# Side-chain replacements in a minibinder against TipA

The binder was modelled on a largely helical surface of TipA, an HTH-type transcriptional activator from Streptococcus. This surface ran from an exposed arginine and tyrosine, across a stretch of charged and amide side chains, to a shallow nonpolar patch bordered by acidic residues.

Target sequence: MSTFSTGELAKAAEVSVRTVQYYDQRGILTPSKVTEGGRRIYHESDLERLKVICFLRDLDFSINQIKNLSQEENREQVLELLLTDQIESLEKSSKEIEVKLKRARHLQKVTAKRSQLSLDDLSDISRLMENQKSWHHLQWRIYGSIVLISPSLSGKSTDC

Starting binder, 63 residues: SDDSDGDLTARDQARWDARERARDERSAADPGHREHARRLVRHVSPSWAAELREQYGLSEDDQ

This is the structural model for those sequences.
């Protein structure tokens, strides 16, 4: 029967020692035994449990969701419902990132012709984005603030 | 090994822990989860169903 220290368990699951300690503190991965010297001892079943926890955490399941799921009698059906929800959530996030990426690439292309942005350049971008209808209200305020305030305040250097 | 790294303060540990809590709070705040919670409450234990109803403002009559 294999046993693991906290560090050995973390290494075997490819996580930090802090992760193992945190899950112990949160009550979802308590050690099988604590020695008189205060050392934590984990068994093989604890490694398997940790791998499942890590997999679900990588999918952005909360610690509360993982704890509640482990207490359910009908875990397969409940897990399927949770996964359906999480997949939809991740798909929405992916679409949002894709939209932002497209907008950033478009702005980069429009500004590549000039060494410095002007109000006319930003107005042209705003009109293109207005045809897409999702952009108009936020963009005007952001770009106006950057252009009108920023030449000296955009001394936000890449150095920091 | 570097003992000053092992002595990273309780403040650094608290900051790490706070990031994990914030991650969970952001996940729970996703408005899409409310619609799925209506389906989920019918399939989980009574204690978890009660937690979900309180968290998302669901009623037993609203489904």

All structures and outcomes were model predictions, and none was tested in the laboratory. Each mutant was made from the best design so far and compared with it. Replacements always refer to the binder.

## The nonpolar patch and its rim

The first mutant was H43M+W48H. Binder His43 had hydrogen-bonded to target Gln77 and lain against Leu81, while Trp48 covered target Asn68, Leu69, Glu72, Val78 and Leu82. Binding was predicted to weaken, and no reliable pose emerged. Histidine probably covered the patch less well than tryptophan, although methionine also lacked the polar ring of His43.

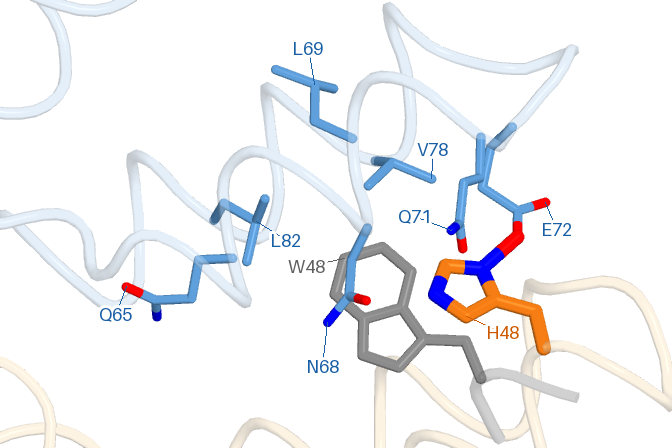
W48H near target Asn68, Leu69, Glu72, Val78 and Leu82, with the old side chain gray, the new one orange and target residues blue. The close-ups each come from a single predicted structure, whose polar contacts are dashed; the discussion ignores those that don't recur across predictions.

L40F+S45M replaced a leucine resting on target Leu81 and a loop serine whose backbone and hydroxyl bonded to target Glu72. The predicted effect on binding was strongly unfavorable, and the complex could not be modelled with confidence. Phenylalanine may have been too bulky, and methionine could not reproduce the hydroxyl's bond.

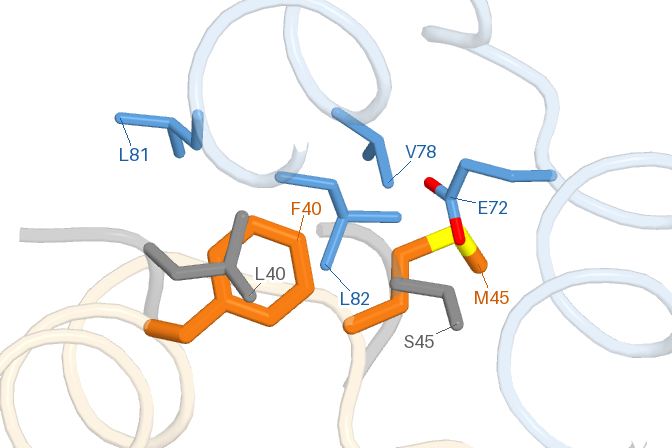
L40F+S45M near target Glu72, Val78, Leu81 and Leu82.

## Along the helix bearing target Asp85 and Lys92

In D30Y+E51Q, binder Asp30 had hydrogen-bonded to target Ser89, and Glu51 to target Asn64 and Asn68. The pair was computed to favor association and became the best design so far. Tyr30 bonded to target Glu88 and lay along Glu88, Ser89 and Lys92, Gln51 kept the asparagine contacts, and binder His36 reached target Thr84. Either the broader contact or the removal of negative charge near an acidic surface could have helped.

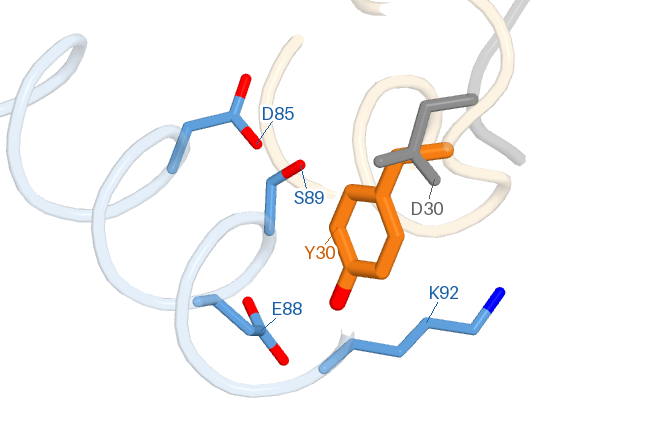
D30Y near target Asp85, Glu88, Ser89 and Lys92.

L8E+Y30I changed a loop leucine with no lasting target contact and the newly placed tyrosine. The modelled grip loosened greatly, leaving no dependable pose. Isoleucine could not hydrogen-bond to target Glu88, but the part played by binder Glu8 was unknown.

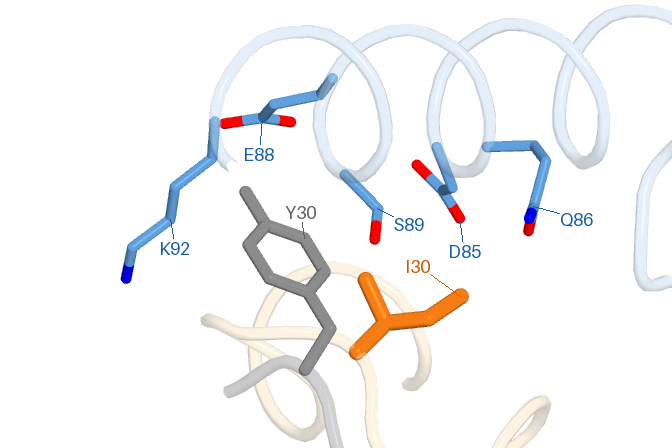
Y30I near target Asp85, Glu88, Ser89 and Lys92.

Y30S+V44L removed the same tyrosine and enlarged a valine seated against target Glu72 and Val78. This hurt predicted binding badly, and the binder's placement became uncertain. Serine offered less reach than tyrosine, while leucine may have crowded the valine's site.

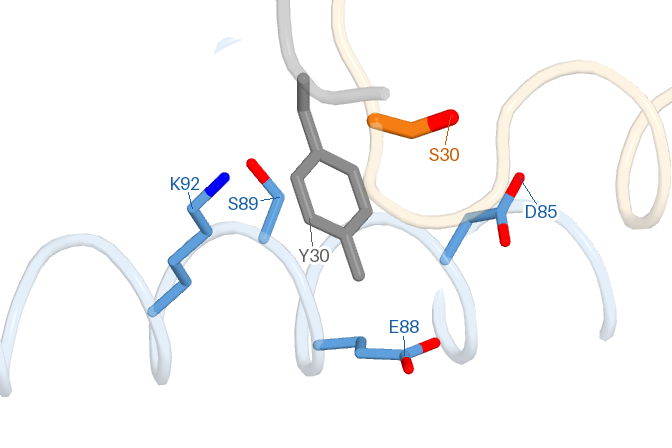
Y30S near target Asp85, Glu88, Ser89 and Lys92.

S27A+H33S replaced a serine bonded to the backbone of target Asp60 and a histidine that bonded to and rested on target Asp85. Predicted affinity was compromised. Ala27 only grazed Asp60, Ser33 made no persistent contact, and binder Tyr30 and His36 lost some packing. A new salt bridge from binder Arg39 to target Asp85 apparently did not compensate.

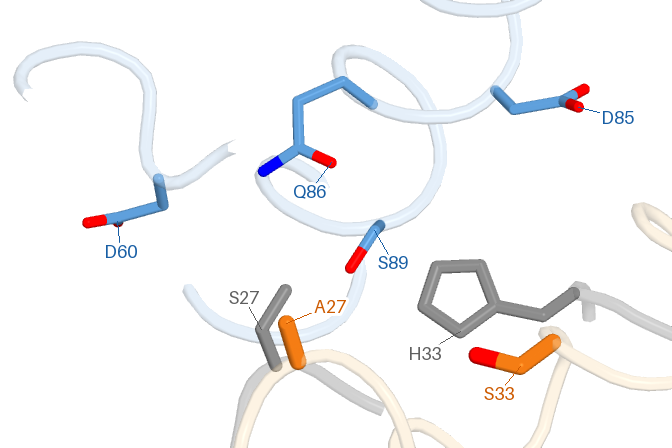
S27A+H33S near target Asp60, Asp85, Gln86 and Ser89.

In H36D+V44Y, binder His36 had lain on target Thr84, Asp85 and Glu88, bonding to the last, and Val44 on target Glu72 and Val78. Binding was computed to be much weaker, with no credible pose. Aspartate would have faced like charges, and tyrosine may have been too large for position 44.

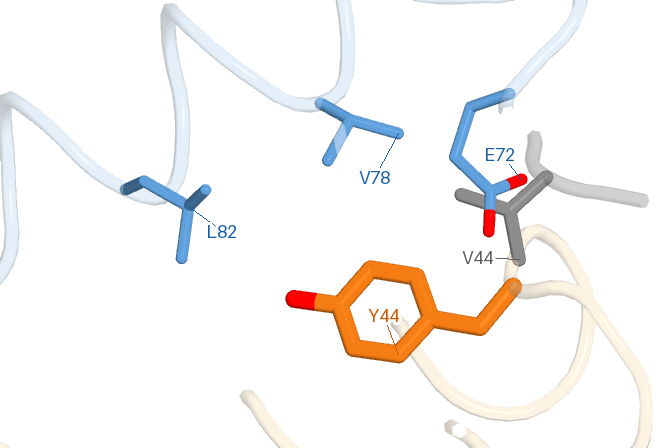
V44Y near target Glu72, Val78 and Leu82.

R23M+Y30M replaced the tyrosine beside target Glu88 and an arginine that formed a salt bridge with target Asp60. That arginine also bonded to the backbone of target Arg57, despite their like charges. The expected effect on binding was unfavorable. The pose shifted, with Met23 resting on Arg57 and Met30 on target Gln86, Ser89 and Leu90. Binder Arg26 took over the Asp60 bridge, but His33 left target Asp85, so lost polar contacts may have outweighed the new ones.

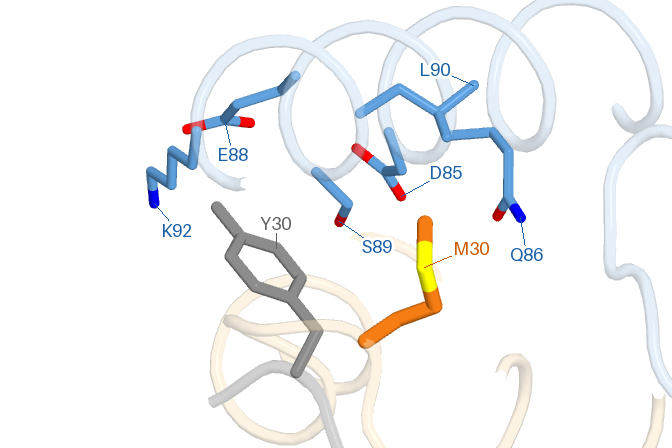
Y30M near target Gln86, Glu88, Ser89, Leu90 and Lys92.

## The loop facing target Glu72

Y30H+S45R exchanged the tyrosine lying along target Glu88, Ser89 and Lys92 and the serine bonded to target Glu72. The pair was predicted to be highly unfavorable for the complex. Arg45 nevertheless kept the backbone bond, formed a salt bridge with Glu72 and bonded to target Gln71. His30 bonded only to Ser89, and binder His36 lost packing on target Thr84 and Glu88. These losses may have contributed, but the contacts did not explain so large a decline.

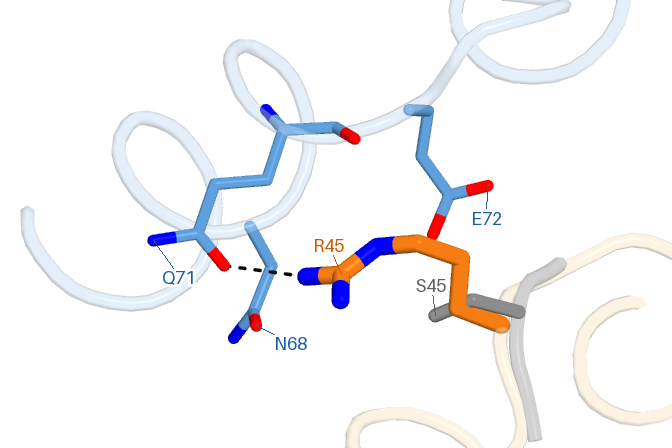
S45R near target Asn68, Gln71 and Glu72.

H43S+S45R again replaced the serine at target Glu72, together with the histidine against target Gln77 and Leu81. The computed hold on the target slackened sharply, and no convincing pose was found. Serine was probably too short to stand in for His43, though the recurrence of S45R also cast suspicion on the arginine.

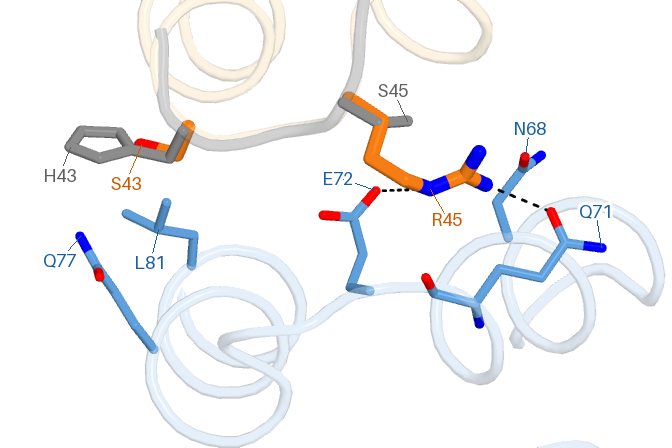
H43S+S45R near target Asn68, Gln71, Glu72, Gln77 and Leu81.

## The face around target Arg18 and Tyr22

In D17P+P31I, binder Asp17 had formed a salt bridge with target Arg18 and touched Tyr22, whereas Pro31 had no stable partner. Predicted binding suffered severely, and the pose was unresolved. Besides removing the charge, proline at position 17 probably disrupted the first helix.

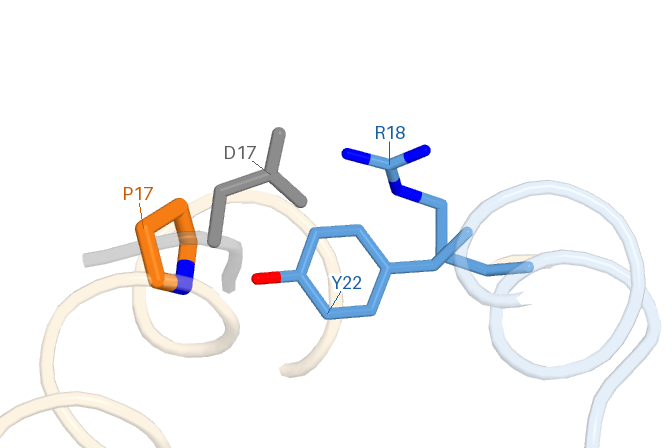
D17P near target Arg18 and Tyr22.

D17R+Y30I reversed the charge facing target Arg18 and removed the tyrosine at target Glu88. Expected affinity fell steeply, again without a trustworthy pose. Repulsion between the arginines was plausible, but Y30I had already appeared in another much weaker prediction.

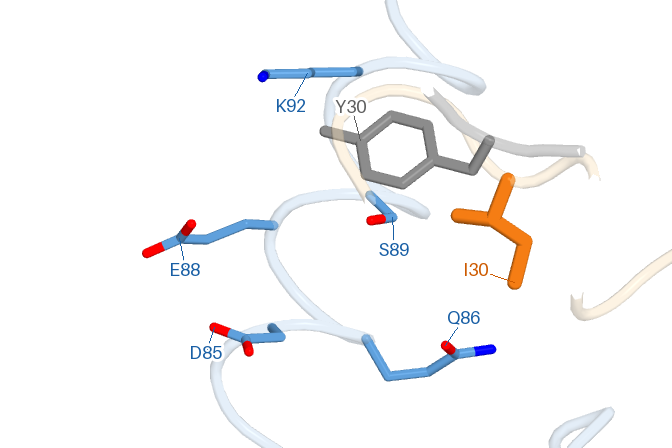
Y30I near target Asp85, Glu88, Ser89 and Lys92.

S4D+Q13K replaced a serine in the N-terminal loop, which had no regular partner, and a glutamine resting on target Arg18. Binding was predicted to improve, and this mutant became the best design so far. In a shifted pose, the backbones of binder Asp4, Asp5 and Gly6 bonded to target Thr6, Arg40 and Gln21, respectively. Lys13 only brushed target Tyr22 and Gln25, while binder Asp17 lost its contacts with Arg18 and Tyr22. Engagement of the loop may have supplied the gain, though neither replacement could be credited alone.

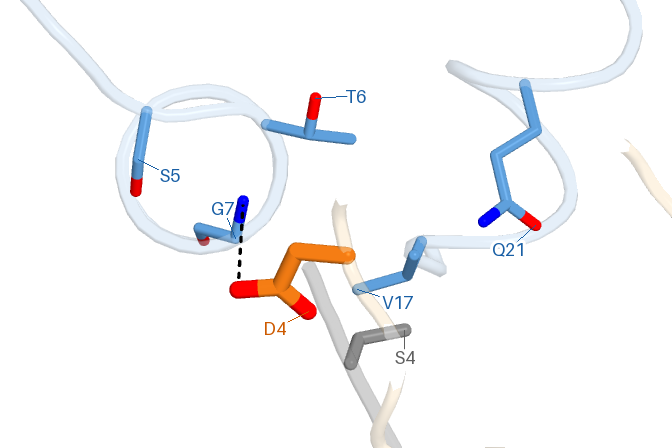
S4D near target Ser5, Thr6, Gly7, Val17 and Gln21, with the previous binder laid onto the new pose.

In D7V+Y30D, binder Asp7 had formed a salt bridge with target Arg40, and Tyr30 still rested on target Glu88, Ser89 and Lys92, now without its hydrogen bond. The modelled effect on binding was favorable, and both replacements were carried forward. The restored Asp30 formed a salt bridge with Lys92. The backbones of binder Val7 and Leu8 bonded to target Arg18 and Gln21, respectively, and Lys13 settled onto target Tyr22 and Gln25, although Asp5 lost its contacts. The preferred residue at position 30 may therefore have depended on the pose, or D7V may have carried the gain.

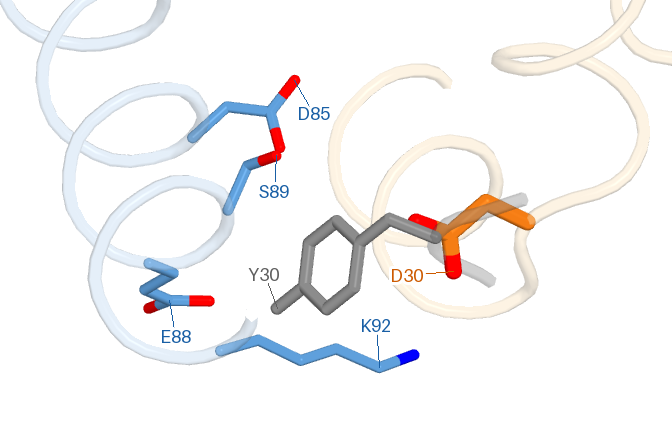
Y30D near target Asp85, Glu88, Ser89 and Lys92.

## Across the helical contact surface

R19E+W48Q changed an arginine with no sustained target contact and the tryptophan over the nonpolar patch. The combination was predicted to disfavor association. Glu19 also found no partner. Gln48 bonded to target Glu72 and the Asn68 backbone but left Leu69, Val78 and Leu82, and the Asp30 bridge to target Lys92 was lost. As with W48H, a smaller polar side chain seemed a poor substitute for the indole ring.

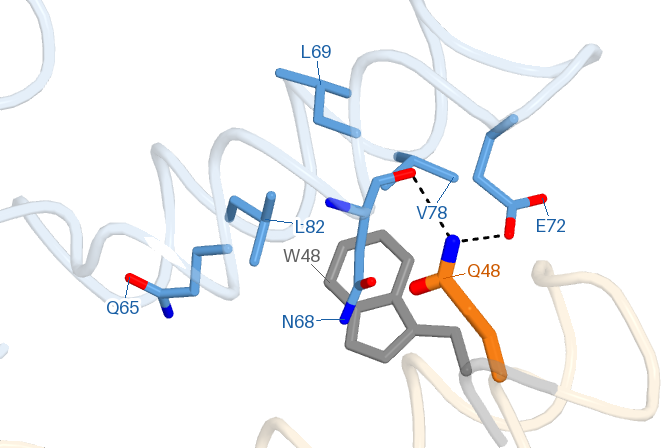
W48Q near target Asn68, Leu69, Glu72, Val78 and Leu82.

In L8M+E20P, binder Leu8 had come to lie against target Arg18, Gln21 and Tyr22, while Glu20 paired with target Arg57 and bonded to the Ile63 backbone. The predicted grip was greatly loosened, with no well-defined pose. Proline removed the carboxylate and probably distorted the helix, obscuring any effect of methionine.

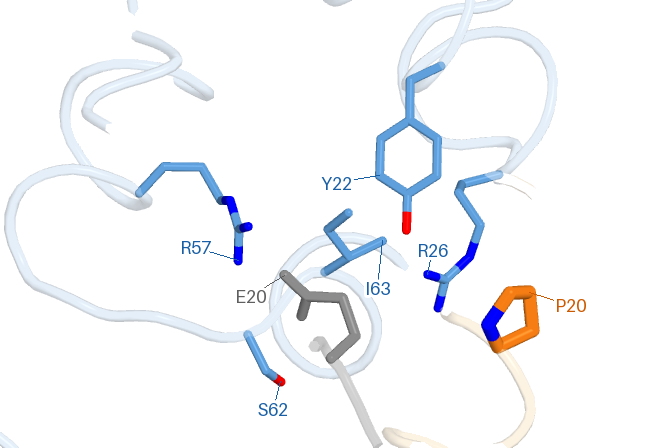
E20P near target Tyr22, Arg57, Ser62 and Ile63, with the mutant laid onto the earlier design's pose.

G6D+H36N replaced a glycine that skimmed target Val17 and Gln21 and the histidine on target Thr84, Asp85 and Glu88. Predicted binding hardly changed, and the best design so far was retained. Asp6 touched Val17 and formed a salt bridge with target Arg18, while Asn36 touched only Asp85 and the Asp30 bridge to target Lys92 disappeared. Gains and losses may have cancelled.

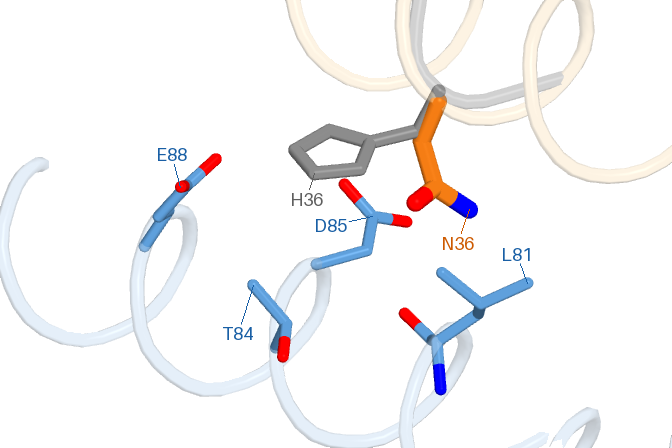
H36N near target Leu81, Thr84, Asp85 and Glu88.

## What the predictions favored on TipA

The best design overall carried S4D+D7V+Q13K+E51Q, with position 30 back at its original aspartate. It had a confidently modelled interface and was predicted to bind far better than the start.

Final binder: SDDDDGVLTARDKARWDARERARDERSAADPGHREHARRLVRHVSPSWAAQLREQYGLSEDDQ

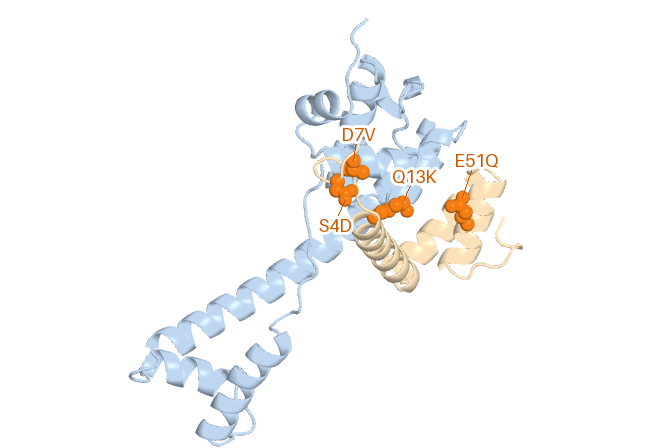
The final complex, with the target pale blue, the binder pale orange and side chains that differ from the start as orange spheres.

Because replacements came in pairs, single-position preferences remained inferences. The predictions favored a large aromatic residue at binder position 48, over target Leu69, Val78 and Leu82, flanked by modest aliphatic residues at 40 and 44. Around this patch they favored hydrogen-bonding side chains: Ser45 at target Glu72, His43 at Gln77, Gln51 at Asn68 and His33 at Asp85. Position 36 appeared to suit histidine and tolerate asparagine, while position 30 accommodated tyrosine or aspartate depending on context.

On the target's basic face, the favored design placed acidic binder residues Asp12, Asp17 and Glu20 against target Arg18, Arg26 and Arg57, respectively. Binder Leu8, Lys13 and Trp16 packed around target Tyr22, Arg23 bonded to the target's Asp60 backbone, and the N-terminal loop offered backbone hydrogen bonds to target Arg18 and Gln21.

The predictions argued against prolines within the first helix, bulkier residues at 40, 44 or 45, smaller polar residues at 48, and like charges from Arg17 or Asp36. A new salt bridge alone was no assurance of better predicted binding.